# Fitting an antibody Fv to a DUF3795 domain-containing protein

This site on a DUF3795 domain-containing protein posed a mixed chemical problem. Aromatic and aliphatic side chains lay among carboxylates and arginines, so a binder had to cover greasy helical surface without leaving buried charges unpaired.

Target: MSQNQIIAVCGLICSECDIFRASENPQIAQDIAKWFKTEQGKDINIENIRCDGCRGNRNQHWSPNCWILKCCVDNRNLDYCYQCEQFPCDNLAEWADGCRSYQDALERLKKMLK

Starting Fv: VH: EVQLQQSGVELVRAGSSVKMSCKASGYTYISSDMNWVKQRPGQGLEWIGYNNTGSGKPAYNEKFKGKTTLTVDKSSSTAYMQLRSLTSEDSAVYFCAREPPFSKNEIMAYWGQGTTLTVSS VL: DIQMTQIPSSLSASLGDRVSISCRASQDIRKHLNWYQQKPDGTIKLLIYFSSKLYSGVPSRFSGSGSGTDYSLTISNLEQEDIATYFCQQYRIEPWTFGGGTKLEIK

In silico complex, binder last:
Amino acid sequence: MSQNQIIAVCGLICSECDIFRASENPQIAQDIAKWFKTEQGKDINIENIRCDGCRGNRNQHWSPNCWILKCCVDNRNLDYCYQCEQFPCDNLAEWADGCRSYQDALERLKKMLK
Amino acid sequence: EVQLQQSGVELVRAGSSVKMSCKASGYTYISSDMNWVKQRPGQGLEWIGYNNTGSGKPAYNEKFKGKTTLTVDKSSSTAYMQLRSLTSEDSAVYFCAREPPFSKNEIMAYWGQGTTLTVSS
Amino acid sequence: DIQMTQIPSSLSASLGDRVSISCRASQDIRKHLNWYQQKPDGTIKLLIYFSSKLYSGVPSRFSGSGSGTDYSLTISNLEQEDIATYFCQQYRIEPWTFGGGTKLEIK
């Protein structure tokens, strides 16, 4: 059942992310590896095309050095950015500016705060 | 490289419905936003909306909400647009256009060849 | 909705010329502006995104500039293959909207 959305610290929906889904679906991982090789000339080890999410194993995260992940989880020990007293901070607002997906993520966090 | 193949020319009567398709090749299991764009003869371009090929969740230009239904078949990476209650105002070329995956750039980088729809009375 | 005003509606120039096409938004779109080329056979290609960034595979004689509400596309050293209609498009606020187009002809 897909009624359980997995929400990242930044408000993105992990359960709709191809990298997150690739952890359990090798056809997705194969297409991702093919895309990076063909479209960006990058050879990526297919075993590294996975993501445990922001609250999972950091060694199994697609972007373990993400600045939002470091701020929210590592520095502030929070589950979501909306739990920060500075939310929505200027850095997060700038990150979301001009990107439909990231603006949707920011608005999702605002709704979760209520 | 992503290639988009659209279904063929449609000649239909006013009042009926039509469903056209747009198939992405090369990356069946990667999702992205598939946009639809209308071009009437001698007129500019209008954005209709998009559907994400992974989630199946559509978003519409308000102007087209009552006219269109955007769907996807996730297993074949095919997007569909259904137009209902056709009038002569719906006669146009309809393009699908896909955004690149894994990119902050939400831009229509890949375009299909267009499907010509002619609505007769 | 954000209205996009594109000038001129048509343009005639000679091979080797430099031409510019203007696009004005009804409000600040913070460089979220694309330029497209539609060839006479109807095919559409992205040329420029985010006001000034050249899309992969597009010849360097195409360039874009602008910010706020005022944007332009410049084509240097016109070639025969540049015969097309050019459209600007904003992607800052949905619904995404296009300029009316500029039909370019070579003398």
């Amino acid at each position: 059942m897909s009624q359980n959305q997995i929400i990242a610290v930044c408000g993105l929906i992990c359960s709709e992310c191809d990298i997150f889904r690739a952890s359990e679906n090798p056809q997705i991982a194969q297409d991702i590896a093919k895309w990076f090789k063909t479209e960006q000339g990058k050879d990526i080890n297919i075993e590294n095309i996975r993501c445990d999410g922001c609250r999972g194993n950091r060694n199994q995260h697609w972007s373990p050095n993400c600045w939002i992940l470091k701020c929210c989880v590592d520095n502030r020990n929070l589950d979501y950015c909306y739990q920060c007293e500075q939310f929505p901070c200027d850095n997060l607002a700038e990150w979301a500016d001009g990107c439909r997906s990231y603006q949707d993520a920011l608005e999702r966090l605002k709704k979760m705060l209520k | 490289e992503v290639q988009l193949q659209q279904s063929g020319v449609e000649l239909v009567r006013a009042g009926s419905s039509v469903k056209m398709s747009c198939k992405a090749s090369g990356y069946t299991y990667i999702s992205s936003d598939m946009n639809w764009v209308k071009q009437r003869p001698g007129q500019g371009l209008e954005w209709i909306g998009y559907n994400n090929t992974g989630s199946g969740k559509p978003a519409y230009n308000e102007k087209f909400k009552g006219k269109t239904t955007l769907t996807v078949d996730k297993s074949s990476s095919t997007a569909y647009m259904q137009l209902r209650s056709l009038t002569s105002e719906d006669s146009a070329v309809y393009f699908c256009a896909r955004e690149p995956p894994f990119s902050k750039n939400e831009i229509m980088a890949y375009w299909g060849q267009g499907t010509t729809l002619t609505v007769s009375s | 909705d954000i209205q996009m005003t594109q000038i001129p509606s048509s343009l005639s120039a000679s091979l080797g010329d430099r031409v510019s096409i203007s696009c004005r938004a009804s409000q600040d779109i913070r460089k979220h502006l694309n330029w497209y080329q539609q060839k006479p056979d109807g095919t559409i290609k992205l040329l420029i995104y985010f006001s000034s960034k050249l899309y992969s595979g597009v010849p360097s004689r195409f360039s874009g500039s602008g910010s706020g509400t005022d944007y332009s596309l410049t084509i240097s050293n016109l070639e025969q293959e540049d015969i097309a209609t050019y459209f600007c498009q904003q992607y800052r606020i949905e619904p995404w909207t296009f300029g009316g187009g500029t039909k370019l002809e070579i003398k």

All structures and binding effects here came from computation, not measurement. H: and L: mark the antibody's heavy and light chains, each numbered sequentially, and unprefixed residues belong to the target.

## 1. H:Asn105Tyr

H:Asn105, in CDR-H3, had no steady contact with the target. Tyrosine there was predicted to be helpful, and this design became the running best. The ring found no lasting partner either, but H:Glu106 gained a salt bridge to Arg100 and H:Tyr110 a hydrogen bond to Glu39. The benefit may have come indirectly, through loop shape.

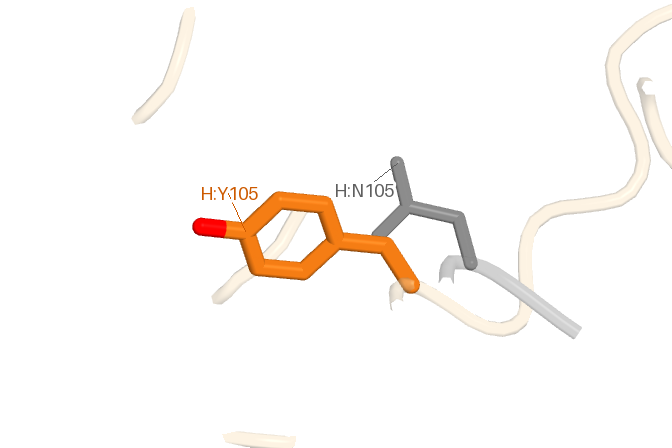
H:Asn105Tyr, with no target residue near enough to draw; close-ups show old side chains in gray, new ones in orange and target residues in blue. In every panel, a dashed line is a polar contact in that particular model; some don't hold up in repeat predictions, and the text doesn't count them.

## 2. H:Glu106Pro

H:Glu106, next along the loop, lay against Cys99 and Arg100, bonding to the arginine's backbone and pairing with its charge. The replacement was predicted to be harmful and was dropped. Proline only grazed Gly98 and had no carboxylate to offer Arg100, a likely reason for the loss.

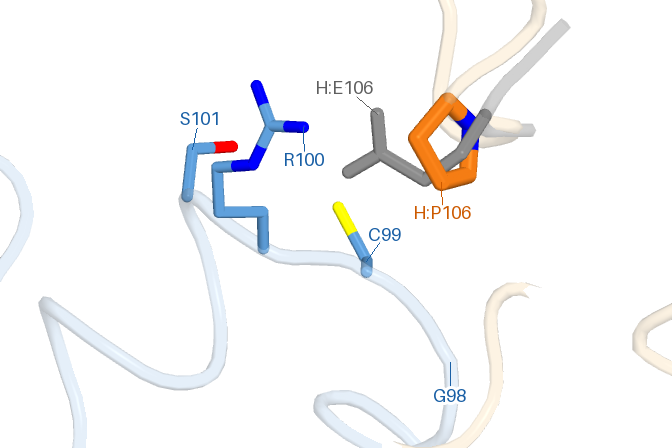
H:Glu106Pro beside Gly98, Cys99, Arg100 and Ser101.

## 3. L:Arg30Gly

In CDR-L1, L:Arg30 formed salt bridges with the target's Glu94 and Asp97. Removing its side chain was predicted to be harmless, though without gain, so arginine stayed. Glycine made no steady contact, while L:His32 shifted its hydrogen bond from Asp97's backbone to its side chain, perhaps compensating.

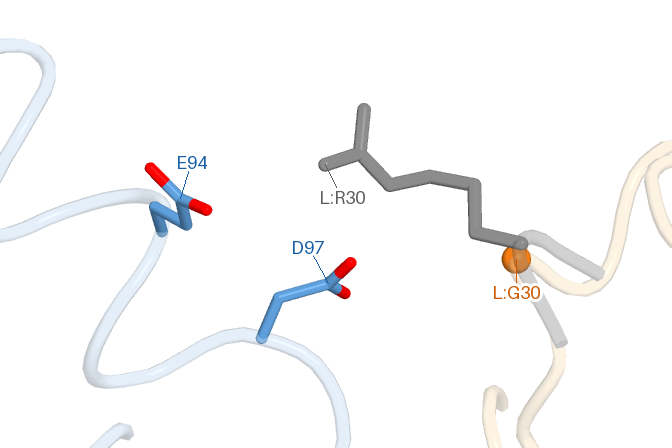
L:Arg30Gly near the target's Glu94 and Asp97.

## 4. L:Arg92Asn

L:Arg92, in CDR-L3, rested on Asp97 and formed a salt bridge with it. Here the replacement was predicted to be severely harmful and was rejected. The shorter, neutral asparagine lost touch with the target, and L:His32 lost its bond to Asp97's backbone. Of the arginines facing Asp97, this one appeared to be the anchor.

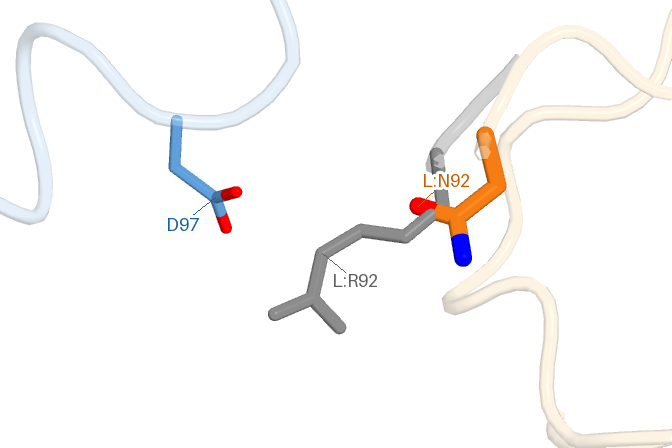
L:Arg92Asn opposite Asp97.

## 5. H:Phe102His

H:Phe102, in CDR-H3, nestled among Asp18, Ile19, Ile32, Trp35 and Phe36. Histidine was predicted to be harmful, so phenylalanine remained. The new ring reached only Asp18 and Ile19. Being smaller and more polar, it probably suited this largely hydrophobic pocket poorly.

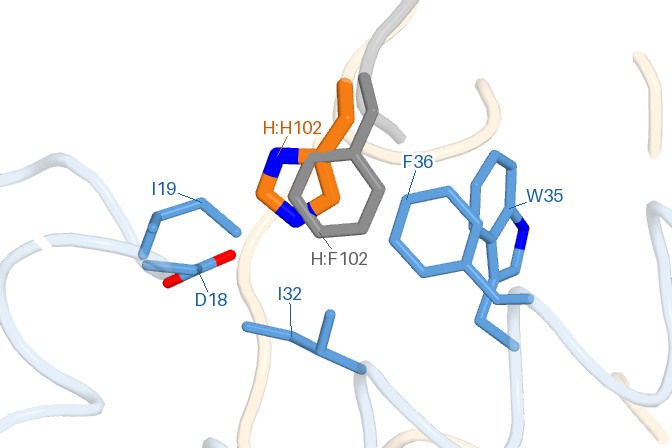
H:Phe102His among Asp18, Ile19, Ile32, Trp35 and Phe36.

## 6. H:Tyr110Arg

At the end of CDR-H3, H:Tyr110 leaned on Glu39 and hydrogen-bonded to it. This swap was predicted to be harmless, and the running best stood. Arginine made a salt bridge to Glu39, apparently an even trade between polar partners.

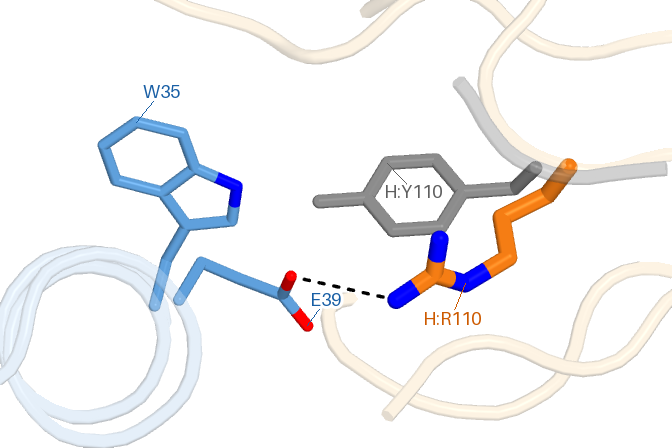
H:Tyr110Arg near Trp35 and Glu39.

## 7. H:Pro101Ile, H:Phe102Leu and H:Lys104Ser

In CDR-H3, H:Pro101 touched Trp35, H:Phe102 occupied the hydrophobic pocket and H:Lys104 lay along Tyr102. Replacing them together was predicted to be very harmful, and none was kept. The complex could not be modelled with confidence, leaving no trustworthy contacts and no way to apportion blame.

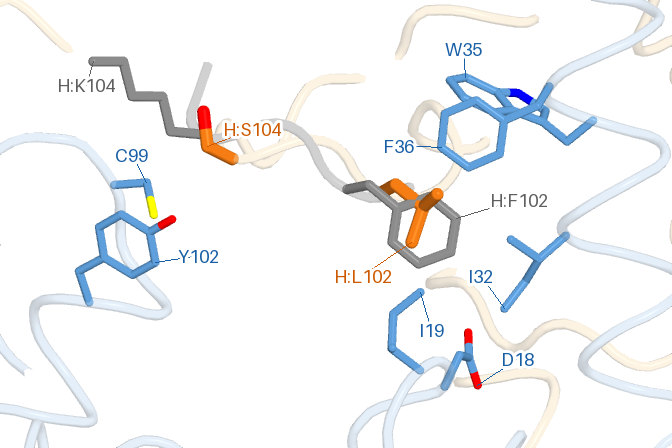
H:Phe102Leu and H:Lys104Ser, with Asp18, Ile19, Ile32, Trp35, Phe36, Cys99 and Tyr102.

## 8. H:Glu99Trp, H:Pro101Trp and L:Arg30Asn

H:Glu99, in CDR-H3, paired with Arg100, H:Pro101 met Trp35, and L:Arg30 bridged the target's Glu94 and Asp97. The combination was predicted to be strongly harmful and was discarded. H:Trp99 lay against Arg100 without balancing its charge, and L:Asn30 hydrogen-bonded to Asp97. H:Trp101 entered the pocket, while H:Phe102 lost Ile32 and Phe36. Crowding and the missing salt bridge were both plausible causes.

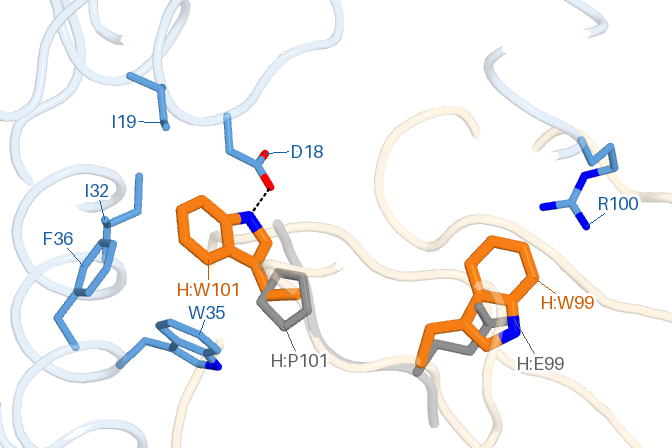
H:Pro101Trp and H:Glu99Trp, with Asp18, Ile19, Ile32, Trp35, Phe36 and Arg100.

## 9. H:Tyr27Ile

H:Tyr27, in CDR-H1, covered Lys34, Trp35 and Glu39, donating a hydrogen bond to the last. Isoleucine was predicted to be helpful and joined the running best. It merely brushed Asp31 and Trp35, while framework residue H:Val2 settled against Glu39. The contacts did not readily explain the gain, though a smaller side chain may have eased the fit against the helix.

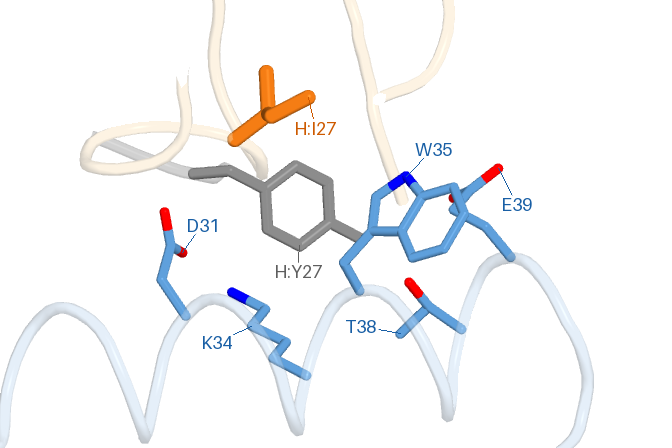
H:Tyr27Ile alongside Asp31, Lys34, Trp35, Thr38 and Glu39.

## 10. H:Gly54Tyr

H:Gly54, in CDR-H2, made no lasting contact with the target. Adding a ring was predicted to be neutral, and glycine was retained. Tyrosine reached Glu16 and Arg21, but covering these charged side chains seemingly earned little.

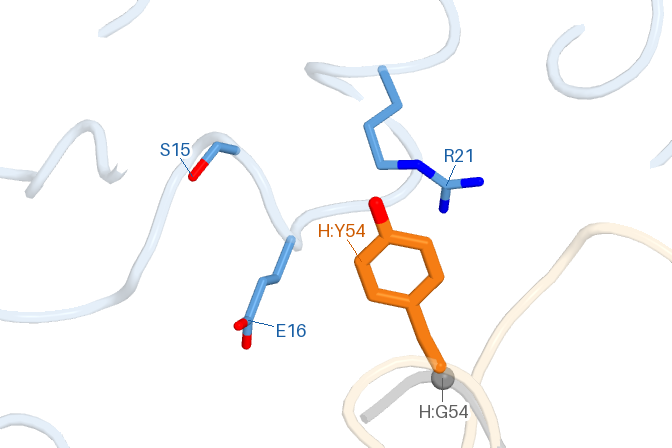
H:Gly54Tyr near Ser15, Glu16 and Arg21.

## 11. H:Ile27Tyr, H:Glu99Val and L:Glu94Asp

H:Ile27 skimmed Asp31 and Trp35, while H:Glu99 and CDR-L3's L:Glu94 each paired with Arg100. Together the replacements were predicted to be harmful, and the running best held. Tyrosine returned to Lys34 and Trp35, L:Asp94 kept the salt bridge, and valine lost contact. Undoing step 9 and removing a partner of Arg100 could each have contributed.

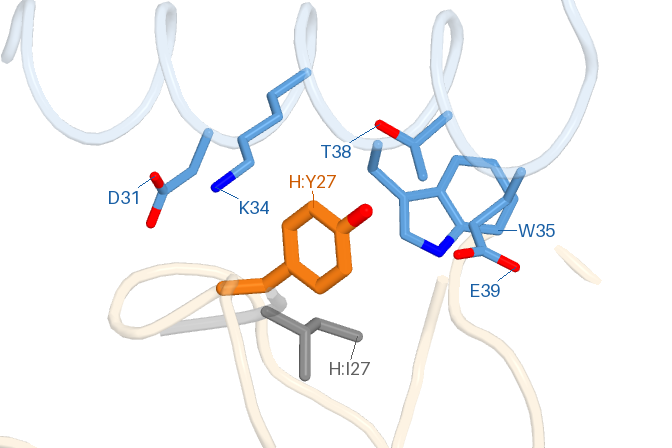
H:Ile27Tyr alongside Asp31, Lys34, Trp35, Thr38 and Glu39.

## 12. L:Glu94Asp

This step shortened only L:Glu94, a salt-bridge partner of Arg100. Alone, the change was predicted to be harmless and was not carried forward. Aspartate still reached the arginine, which pointed to the heavy-chain replacements as the trouble in step 11.

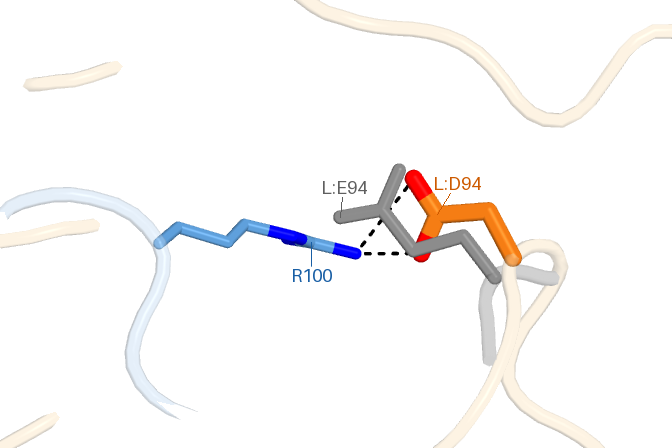
L:Glu94Asp facing Arg100.

## 13. H:Tyr29Ser, L:Arg30Asn and L:Glu94Asp

H:Tyr29, in CDR-H1, spread over Gln27, Ile28 and Asp31, hydrogen-bonding to Gln27 and, through its backbone, to Asp31. L:Arg30 paired with the target's Glu94 and Asp97, and L:Glu94 with Arg100. This set was predicted to be helpful, and all three entered the running best.

Serine stayed against Ile28 and hydrogen-bonded to Asp31. L:Asn30 bonded to Asp97, where L:His32 also gained contact, while L:Asp94 no longer held Arg100. Shorter side chains may have let the loops settle better, but no single replacement could be credited.

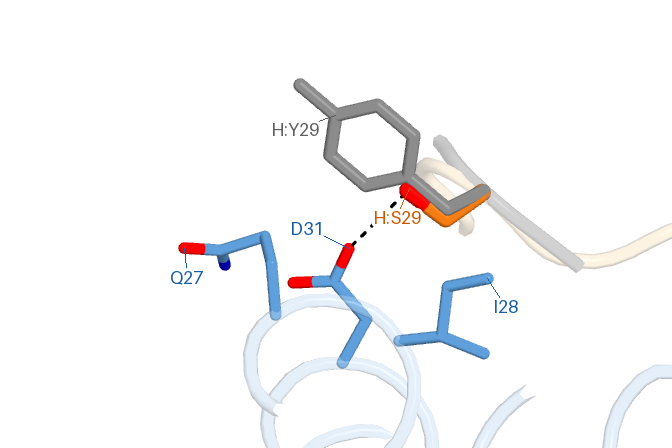
H:Tyr29Ser beside Gln27, Ile28 and Asp31.

## 14. H:Ser29Arg, H:Tyr110Ile and L:Ser56Ala

H:Ser29 touched Ile28 and bonded to Asp31, H:Tyr110 now hydrogen-bonded to Trp35 as well as Glu39, and L:Ser56 in CDR-L2 had no steady partner. Changing all three was predicted to be harmful, so they were left behind. Arginine formed a salt bridge with Asp31, but neither isoleucine nor alanine engaged the target. Losing the tyrosine's hydrogen bonds was a plausible cost.

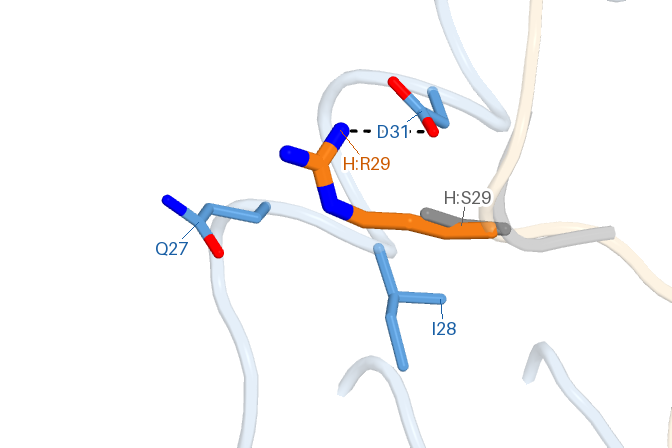
H:Ser29Arg, from the combined replacement, beside Gln27, Ile28 and Asp31.

## 15. H:Ser29Arg

H:Ser29, with its contacts to Ile28 and Asp31, was next replaced by itself. Arginine was predicted to be harmless, and serine stayed. The Asp31 salt bridge formed again, along with packing on Gln27 and Ile28, without a net benefit. Suspicion for step 14 therefore shifted toward H:Tyr110Ile, although that was never tested alone.

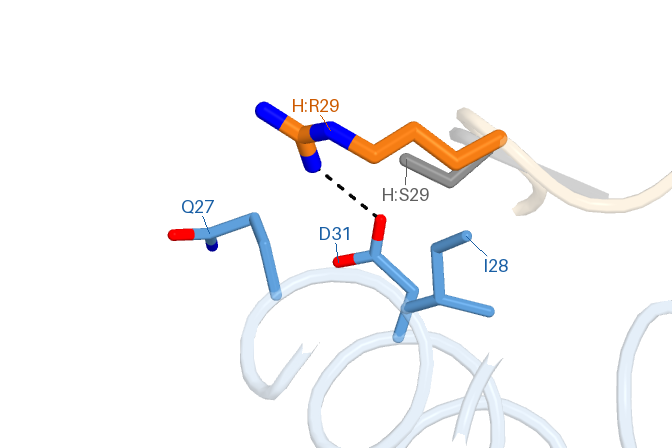
H:Ser29Arg alone, beside Gln27, Ile28 and Asp31.

## 16. L:Tyr91Gln

L:Tyr91, in CDR-L3, sat against Gly98. The effect of glutamine was predicted to be negligible, leaving the running best unchanged. It made only glancing contact with Gly98, while H:Glu106 gained hydrogen bonds to Ser101. Either the ring contributed little or those bonds offset its loss.

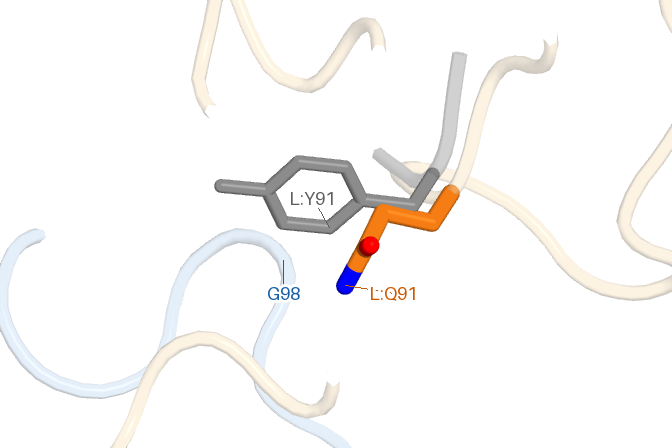
L:Tyr91Gln next to Gly98.

## 17. H:Pro101Ile

H:Pro101 rested on Trp35, just ahead of the pocket-filling phenylalanine. Isoleucine was predicted to be highly harmful and was rejected. It still touched Trp35, although H:Ile30 no longer did. Proline restricts backbone rotation, so its role may have been to shape CDR-H3. Its loss might also explain much of steps 7 and 8.

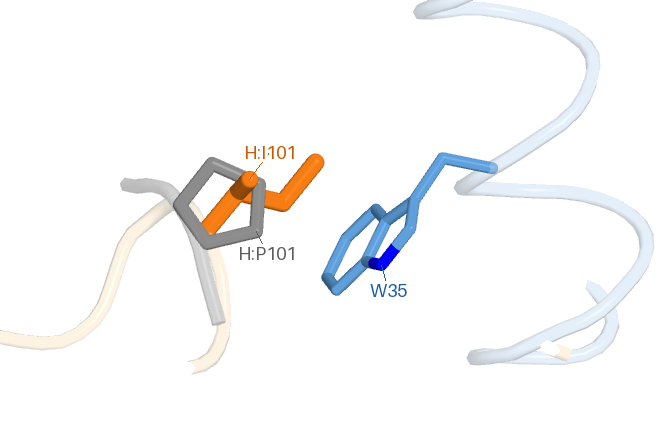
H:Pro101Ile against Trp35.

## What this target wanted

The best design overall came from step 13 and carried H:Tyr27Ile, H:Tyr29Ser, H:Asn105Tyr, L:Arg30Asn and L:Glu94Asp. It was predicted to be a large improvement on the start, with a confidently modelled interface.

Final Fv: VH: EVQLQQSGVELVRAGSSVKMSCKASGITSISSDMNWVKQRPGQGLEWIGYNNTGSGKPAYNEKFKGKTTLTVDKSSSTAYMQLRSLTSEDSAVYFCAREPPFSKYEIMAYWGQGTTLTVSS VL: DIQMTQIPSSLSASLGDRVSISCRASQDINKHLNWYQQKPDGTIKLLIYFSSKLYSGVPSRFSGSGSGTDYSLTISNLEQEDIATYFCQQYRIDPWTFGGGTKLEIK

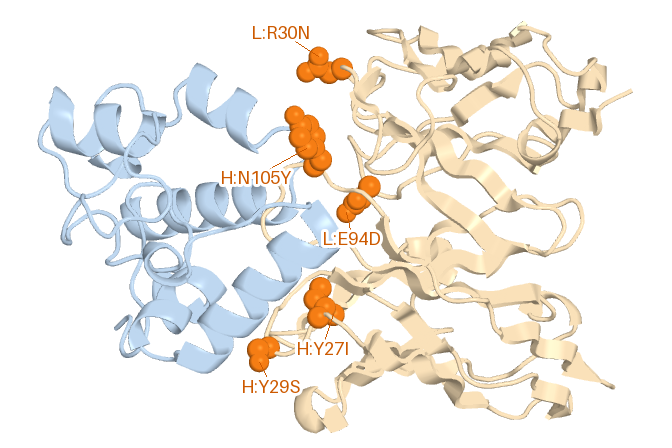
The final complex, with the target in pale blue, the binder in pale orange and side chains that differ from the start as orange spheres.

The predictions favored H:Pro101 against Trp35 and a hydrophobic aromatic ring, H:Phe102, in the pocket lined by Ile19, Ile32, Trp35 and Phe36. They also favored a long, positive side chain, L:Arg92, at Asp97, and carboxylates around Arg100. Of those carboxylates, H:Glu106 had the clearest support, H:Glu99 was changed only in combinations, and H:Asp33 went untested.

Elsewhere, the predictions preferred isoleucine to tyrosine at H:27, tyrosine to asparagine at H:105, and probably a hydrogen-bond donor at H:110 for Glu39. H:29, H:54, L:30, L:91 and L:94 tolerated change, and added contacts at H:29 or H:54 brought no predicted gain. The replacements to avoid were those that removed the proline, made the pocket ring more polar, or took away the charge at L:92 or H:106.